Substitutions in a nanobody against a HEPN domain-containing protein

The target is a HEPN domain-containing protein from the Patescibacteria group.

Target sequence: MKNYENLNPTKEEITTLIESAEGRIKSAKVLLKEQQYRDAISRSYYAFLDAAKALLLTKGKTAKTHEGVLSLFGLEFGKSGEVPKELFRFYKRVKKDREEADYEFLRKFSKSETEEAIKMAEKFVSFIGKKIET

Starting nanobody, numbered sequentially rather than by an antibody scheme: QVQLQESGGGLVQAGGSLRLSCAVSGSIISNFDMDWYRQAPGKQRELVASLIDEDIIFYADSVKGRFTITRDNAKNTVYLQMNSLKPEDTAVYYCHARDTTGRSYSDAPQYWGQGTQVTVSS

Modelled complex:
């Protein structure tokens, strides 16, 4: 009997989300070099979103909205202490940065603001990736 | 000028309850991440509770299930409800705010209240 499907579809989804999060960080770094700061911040934000979804899936949880993902992530991993408080502050901050990037066209982002967002995303995705492996 | 004023401390018997208040002036409270810290004599200041967002709340392990942090935006005030108090909870309790509205996360302004004494007798 040939089995071409992943025998654990949830694990495949989790792996795909982590790989996507890592890819978004790589894209954000390229955009930073090209001085495309708004786009780099957007990609940094989506790295948080994908990584948070991946960790939630390890608990069998999903949410339909971006606000729902953050809220559920906080409920699930803040109470337990599994995710450091500072990483939640990073997520909230970069989400706010992305909202400003989307809706405040006169808001200009500096290189240093963009670098900060990328570093926050790197720390978050790295932590989540290691957490999932355990 | 942003100022934090704690109130509600006092002397209480073990098993009792107190509610601490921290009134924010000079800015609206929703501009801040709000924390409660405490410091017992001879000890380092330690985090008690953090209100990062309405749905993102942390507690020190020593107070989980006994303490609750809340915020009332209309009164520009954050509260710490302390139930089932123990002598080990005796400390000066400090309100702390981190301004979230600036362009730099790492350089965000921070503010401290003067503290309010909580004493739990056995």
């Amino acid at each position: 009997m040939k089995n071409y499907e992943n025998l654990n579809p949830t694990k495949e989804e989790i792996t795909t989300l982590i790989e996507s999060a890592e890819g978004r960080i790589k894209s954000a770094k390229v955009l930073l070099k090209e001085q495309q700061y708004r786009d780099a911040i957007s990609r940094s934000y989506y790295a948080f979103l994908d990584a948070a979804k991946a960790l939630l899936l390890t608990k069998g949880k999903t949410a339909k909205t971006h606000e729902g993902v953050l809220s559920l992530f906080g409920l699930e991993f803040g109470k337990s202490g599994e995710v450091p408080k500072e990483l939640f502050r990073f997520y909230k901050r970069v989400k706010k940065d992305r909202e400003e990037a989307d809706y405040e066209f006169l808001r200009k982002f500096s290189k240093s603001e963009t670098e900060e967002a990328i570093k926050m995303a790197e720390k978050f995705v790295s932590f989540i990736g290691k957490k999932i492996e355990t | 000028q942003v100022q934090l004023q704690e109130s509600g401390g006092g002397l209480v018997q073990a098993g009792g309850s107190l509610r601490l208040s921290c009134a924010v002036s000079g800015s609206i409270i929703s501009n801040f991440d709000m924390d409660w810290y405490r410091q017992a004599p001879g000890k380092q200041r330690e985090l008690v509770a953090s209100l990062i967002d309405e749905d993102i709340i942390f507690y020190a392990d020593s107070v989980k299930g006994r303490f609750t942090i809340t915020r009332d935006n209309a009164k520009n005030t954050v509260y710490l409800q302390m139930n089932s108090l123990k002598p080990e909870d005796t400390a000066v309790y400090y309100c702390h705010a981190r301004d979230t509205t600036g362009r730099s996360y790492s350089d965000a302004p921070q503010y401290w209240g003067q503290g309010t004494q909580v004493t739990v007798s056995s």

All structures and binding effects described here are computed, not measured.

1. Is the nanobody a worse binder after I52L? Its Ile52, in CDR2, rests against target Lys85 and Arg89 and makes a backbone hydrogen bond to target Lys92. No, it is predicted to bind better. Leucine keeps that bond and the Arg89 contact, and trades Lys85 for target Phe88. Branching farther from the backbone probably helps it reach that hydrophobic ring. I52L joins the parent sequence, the best design so far, on which the next trial builds.

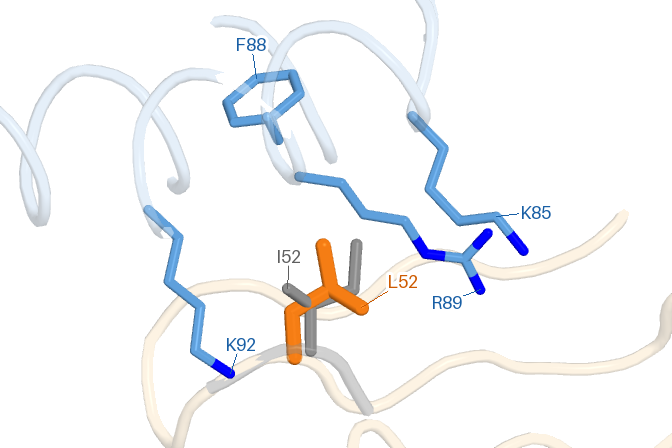
I52L beside target Lys85, Phe88, Arg89 and Lys92, with the old side chain gray, the new one orange and target residues blue. Dashes in these pictures mark polar contacts in a single prediction; the text follows the consensus of the predictions, so the two can differ.

2. Does R103W reduce affinity? Binder Arg103, in CDR3, hydrogen-bonds through its backbone to target Arg93 and lies against target Glu113 and Arg107, despite sharing the latter's charge. Yes, predicted affinity drops sharply. No reliable bound arrangement emerges, so there are no new contacts to inspect. A rigid indole may not fit where flexible arginine does, and Arg103 stays.

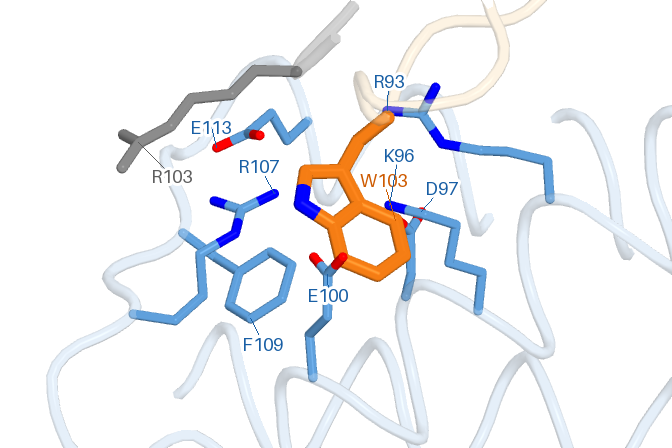
R103W laid onto the parent's pose, near target Arg93, Arg107 and Glu113.

3. Should Y105P go into affinity maturation? Binder Tyr105, in CDR3, nestles among target Arg89, Phe90, Arg93 and Met120, with a hydrogen bond to target Glu86 and a backbone one to target Glu116. No, it is predicted to undermine binding severely, and is left out. The variant cannot be placed on the target with confidence. Proline removes the aromatic ring and constrains the backbone, probably spoiling both packing and loop shape.

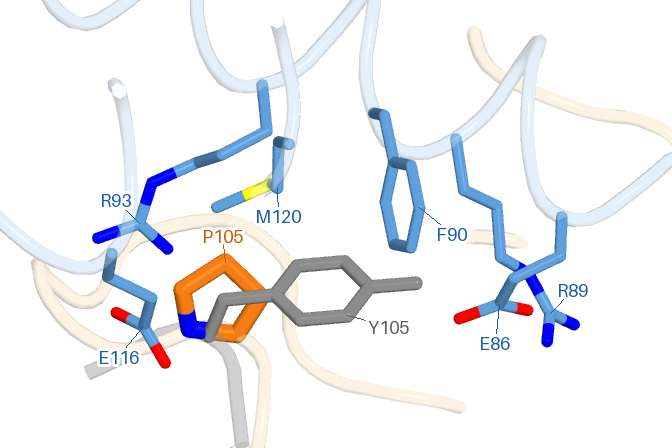
Y105P laid onto the parent's pose, among target Arg89, Phe90, Arg93 and Met120.

4. What would you expect from S104Y? Binder Ser104, in CDR3, only grazes target Arg93 and Glu116. Expect much weaker binding, so serine stays. The model finds no convincing complex, and serine's faint contacts do not explain why. The loop may need a small residue here to seat its neighbors.

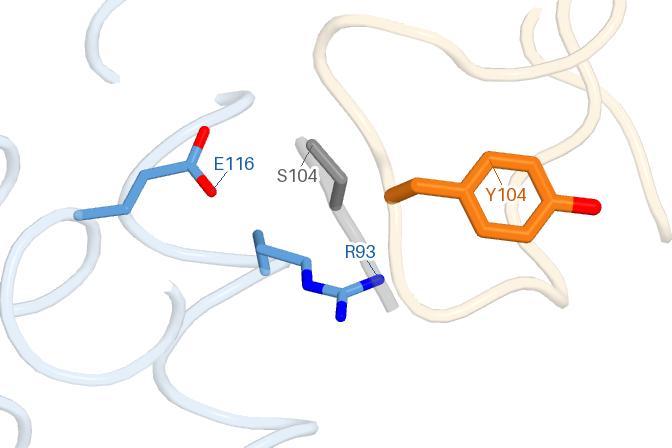
S104Y beside target Arg93 and Glu116.

5. What happens to affinity with R103I? Binder Arg103 lies along target Arg107 and Glu113, its backbone bonded to target Arg93. Predicted affinity falls steeply, and the parent sequence stands. No dependable binding mode appears. Removing the like-charge pairing is apparently not enough to offset losing arginine's reach and its possible attraction to Glu113.

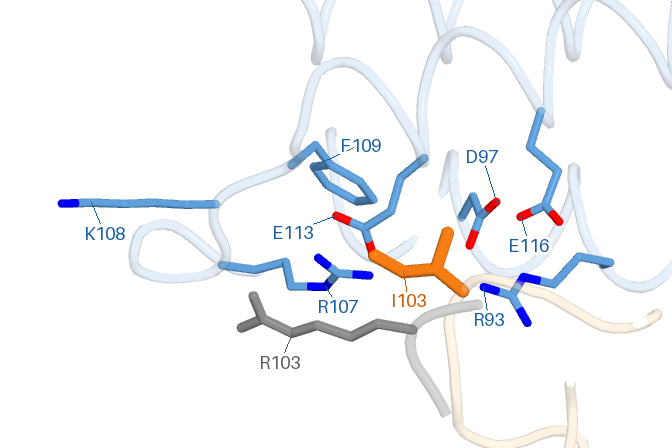
R103I laid onto the parent's pose, near target Arg93, Arg107 and Glu113.

6. Is the nanobody a worse binder after S106N? Its Ser106, in CDR3, hydrogen-bonds to target Glu116 through both backbone and side chain. Yes, it is predicted to bind far worse, so serine remains. The variant's placement is uncertain. Asparagine can also donate hydrogen bonds, but its longer side chain probably cannot reproduce this paired grip on the carboxylate.

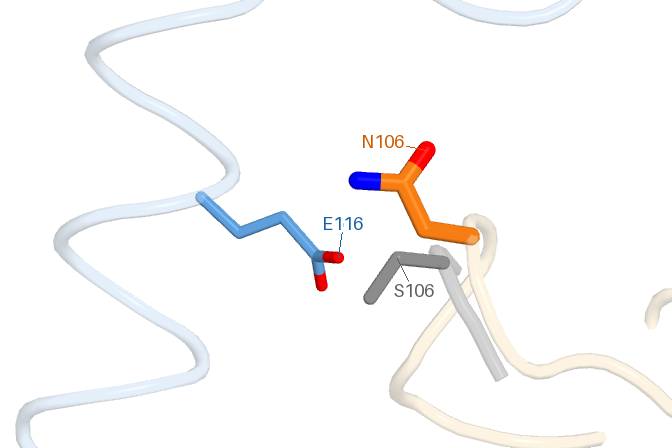
S106N laid onto the parent's pose, beside target Glu116.

7. Does R103T reduce affinity? Binder Arg103 contacts target Arg93, Arg107 and Glu113. Yes, computed affinity decreases greatly, and arginine is kept. Again there is no trustworthy complex. With aromatic, aliphatic and small polar replacements all faring badly, the position seems to favor a long, flexible, positive side chain.

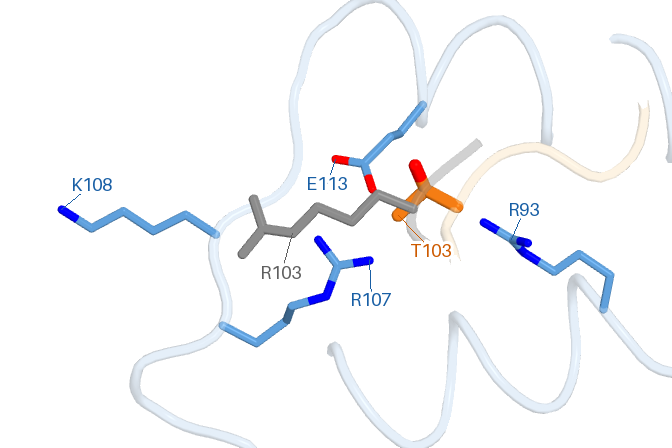
R103T laid onto the parent's pose, near target Arg93, Arg107, Lys108 and Glu113.

8. Should S106A go into affinity maturation? Binder Ser106 holds target Glu116 with its hydroxyl and its backbone. No, modelled binding suffers heavily, and the substitution is dropped. No clear docking emerges. Alanine adds no bulk and simply removes the hydroxyl, which suggests that the side-chain hydrogen bond itself matters.

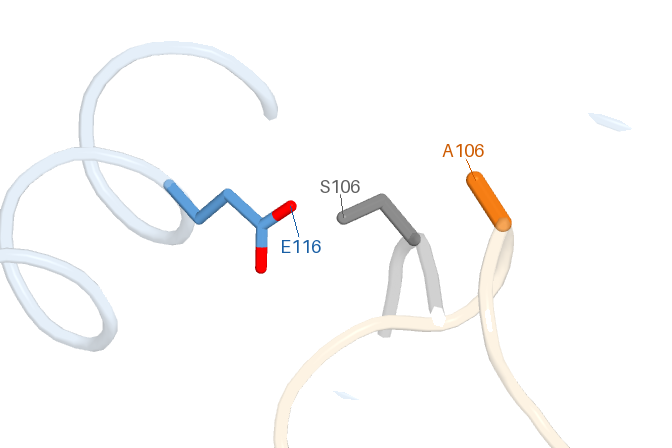
S106A beside target Glu116.

9. What would you expect from L52E? Binder Leu52 touches target Phe88 and Arg89, with a backbone hydrogen bond to target Lys92. Expect far weaker binding, so leucine stays. The model cannot settle on a complex. Although basic target residues surround the site, a carboxylate is probably costly to bury against Phe88, where a hydrocarbon fits comfortably.

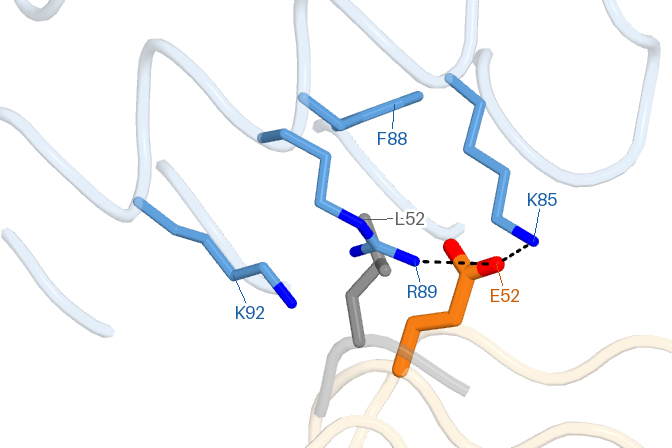
L52E among target Lys85, Phe88, Arg89 and Lys92.

10. What happens to affinity with I56H? Binder Ile56, in CDR2, sits against target Leu70 and Phe88. Predicted affinity rises. Histidine keeps both contacts and adds a hydrogen bond to the backbone of Leu70, a likely source of the gain. Contacts with target Lys92 also shift: its salt bridge passes from binder Asp33 to binder Asp53, and binder Leu52 now presses against it instead of hydrogen-bonding. I56H enters the parent sequence.

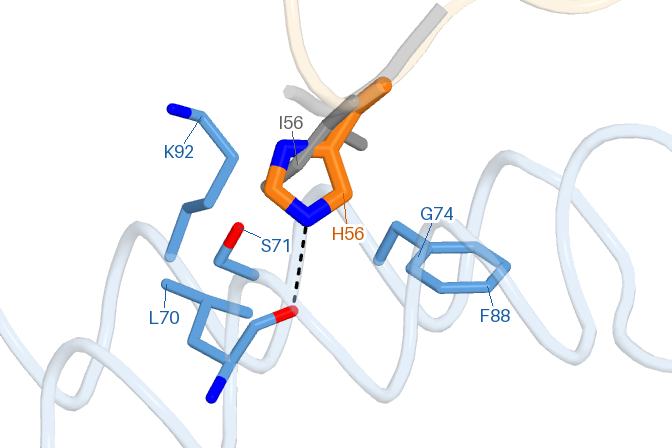
I56H near target Leu70, Ser71, Phe88 and Lys92.

11. Is the nanobody a worse binder after D33S? Its Asp33, in CDR1, forms a salt bridge with target Arg89. Yes, it is predicted to bind much worse, and aspartate is retained. No credible bound structure results. Short, neutral serine presumably cannot balance an arginine so central to the interface.

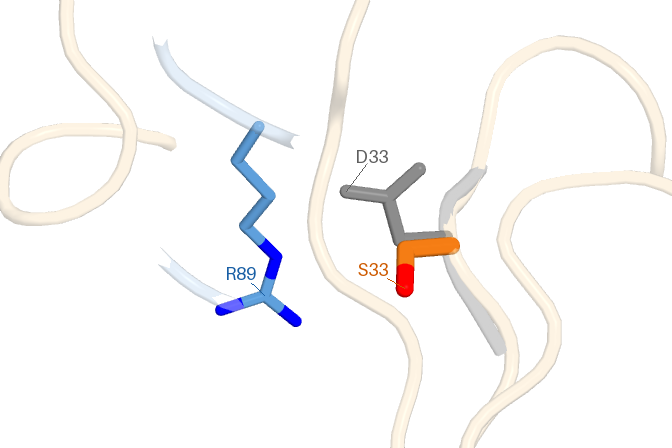
D33S laid onto the parent's pose, beside target Arg89.

12. Does D55G reduce affinity? Binder Asp55, in CDR2, touches and hydrogen-bonds to target Ser71. Yes, predicted affinity decreases sharply, so Asp55 stays. The complex is too uncertain to read. Glycine removes the side chain that meets Ser71 and may also loosen the CDR2 turn.

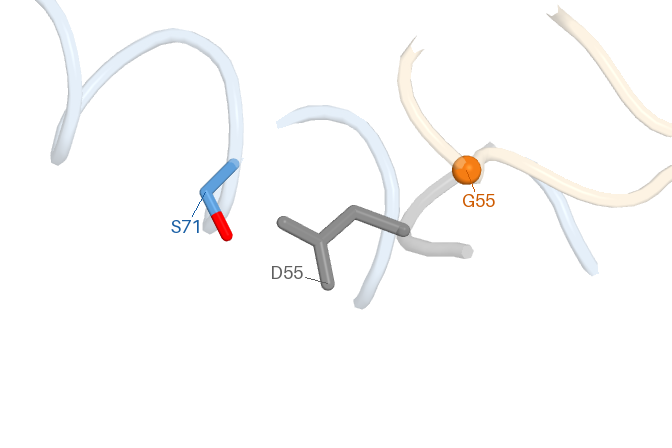
D55G laid onto the parent's pose, beside target Ser71.

13. Should D35S go into affinity maturation? Binder Asp35, a framework residue, forms salt bridges with target Lys85 and Arg89. No, it is predicted to damage binding badly, and is set aside. The variant has no well-defined position on the target. This basic helix seems to need acidic partners from the framework as well as the loops.

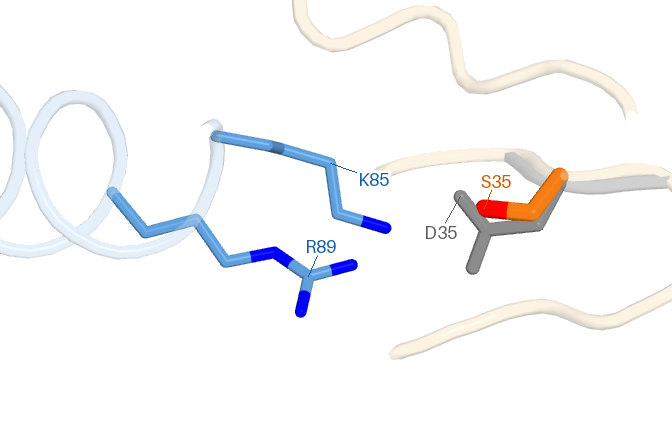
D35S laid onto the parent's pose, beside target Lys85 and Arg89.

14. What would you expect from Y105W? In the current parent sequence, binder Tyr105 contacts target Arg89, Phe90, Arg93 and Met120 and has a backbone hydrogen bond to target Glu116. Expect weaker binding, so the substitution is not kept. Tryptophan retains only the Arg89 and Met120 contacts. Its double ring is probably too large to settle where a single ring fits.

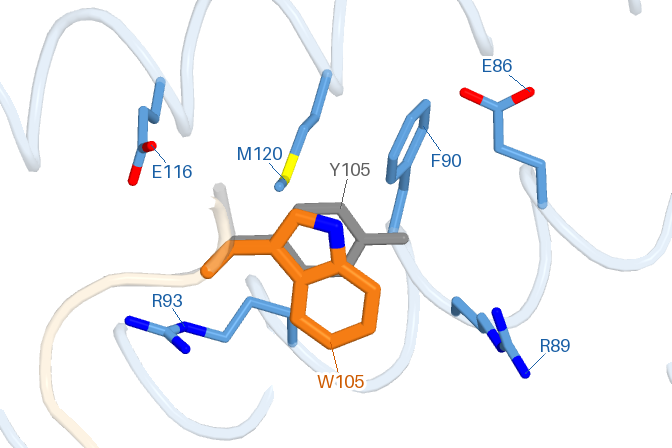
Y105W among target Arg89, Phe90, Arg93, Glu116 and Met120.

15. What happens to affinity with D53N? Binder Asp53, in CDR2, makes a salt bridge with target Lys92. Computed affinity falls a long way, and the parent sequence is unchanged. The model offers no reliable complex. Because asparagine is nearly the same shape as aspartate, the lost charge is the likeliest cause.

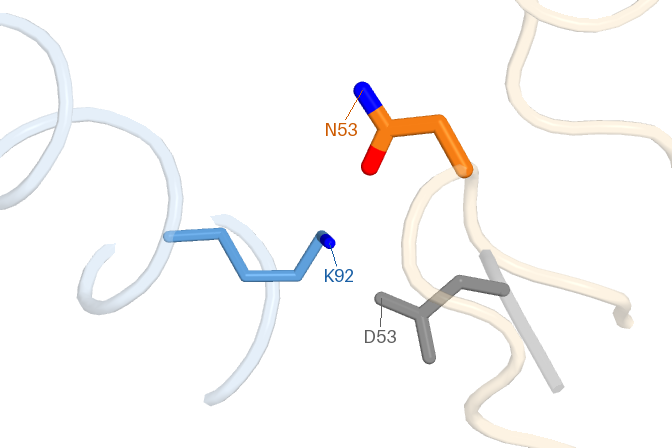
D53N laid onto the parent's pose, beside target Lys92.

16. Is the nanobody a worse binder after D55N? Its Asp55 lies against target Ser71 and hydrogen-bonds to it. Yes, it is predicted to bind worse, though less drastically than with glycine, and aspartate stays. Asparagine preserves both interactions, and binder Leu47 gains a contact with target Lys85, so the contacts do not explain the decline. The negative charge may help at longer range against this basic surface.

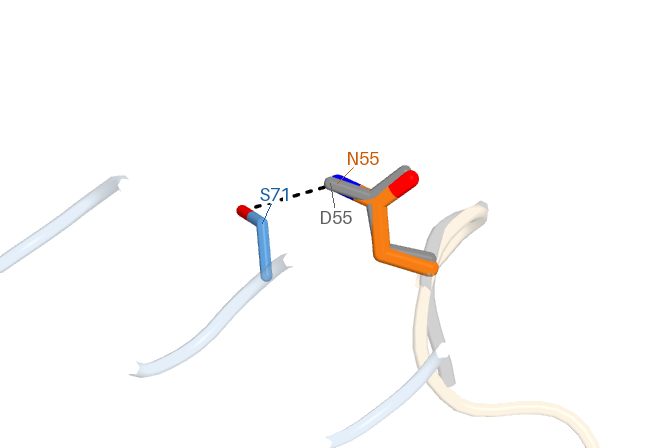
D55N beside target Ser71.

17. Does Y105F reduce affinity? Binder Tyr105 sits among target Arg89, Phe90, Arg93 and Met120, its backbone bonded to target Glu116. No, predicted affinity increases. Phenylalanine keeps the ring's contacts, although the Glu116 bond disappears, as does one from binder Lys64 to the backbone of target Lys79. Tyrosine no longer bonds to target Glu86 in the parent sequence, so removing its hydroxyl may spare the cost of burying an unpaired polar group. Y105F is carried forward.

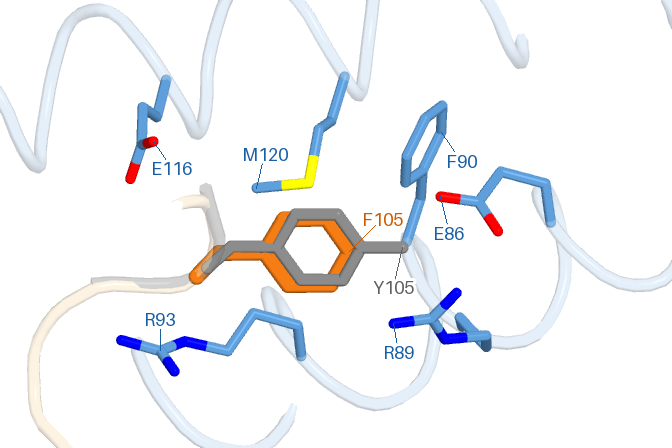
Y105F among target Glu86, Arg89, Phe90, Arg93 and Met120.

The best design combines I52L, I56H and Y105F. It is predicted to bind far better than the starting nanobody, and its interface is modelled with confidence.

Final sequence: QVQLQESGGGLVQAGGSLRLSCAVSGSIISNFDMDWYRQAPGKQRELVASLLDEDHIFYADSVKGRFTITRDNAKNTVYLQMNSLKPEDTAVYYCHARDTTGRSFSDAPQYWGQGTQVTVSS

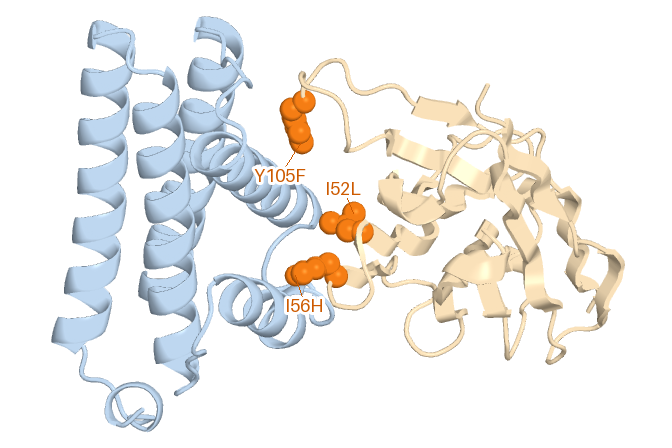
The whole final complex, with the target pale blue, the binder pale orange and the side chains from I52L, I56H and Y105F as orange spheres.

The predictions favor a binder that meets the target's basic helix with acids: in the final model, binder Asp33, Asp35 and Asp53 pair with target Arg89, Lys85 and Lys92, respectively. Binder Asp55 also does best charged, facing target Ser71. Around target Phe88, they favor leucine at binder position 52 and histidine at 56, whose ring both packs and hydrogen-bonds to the target backbone. Binder Ser50 and Phe58 also touch this region but are untested.

In CDR3, the predictions favor a long, basic Arg103, a small Ser104, a single nonpolar aromatic ring at 105 against target Phe90 and Met120, and the hydroxyl of binder Ser106 for target Glu116. They disfavor neutralizing the binder's interface aspartates, putting an acid at 52, adding bulk at 104, using proline or tryptophan at 105, altering Ser106, or replacing Arg103 merely because it lies near another positive charge.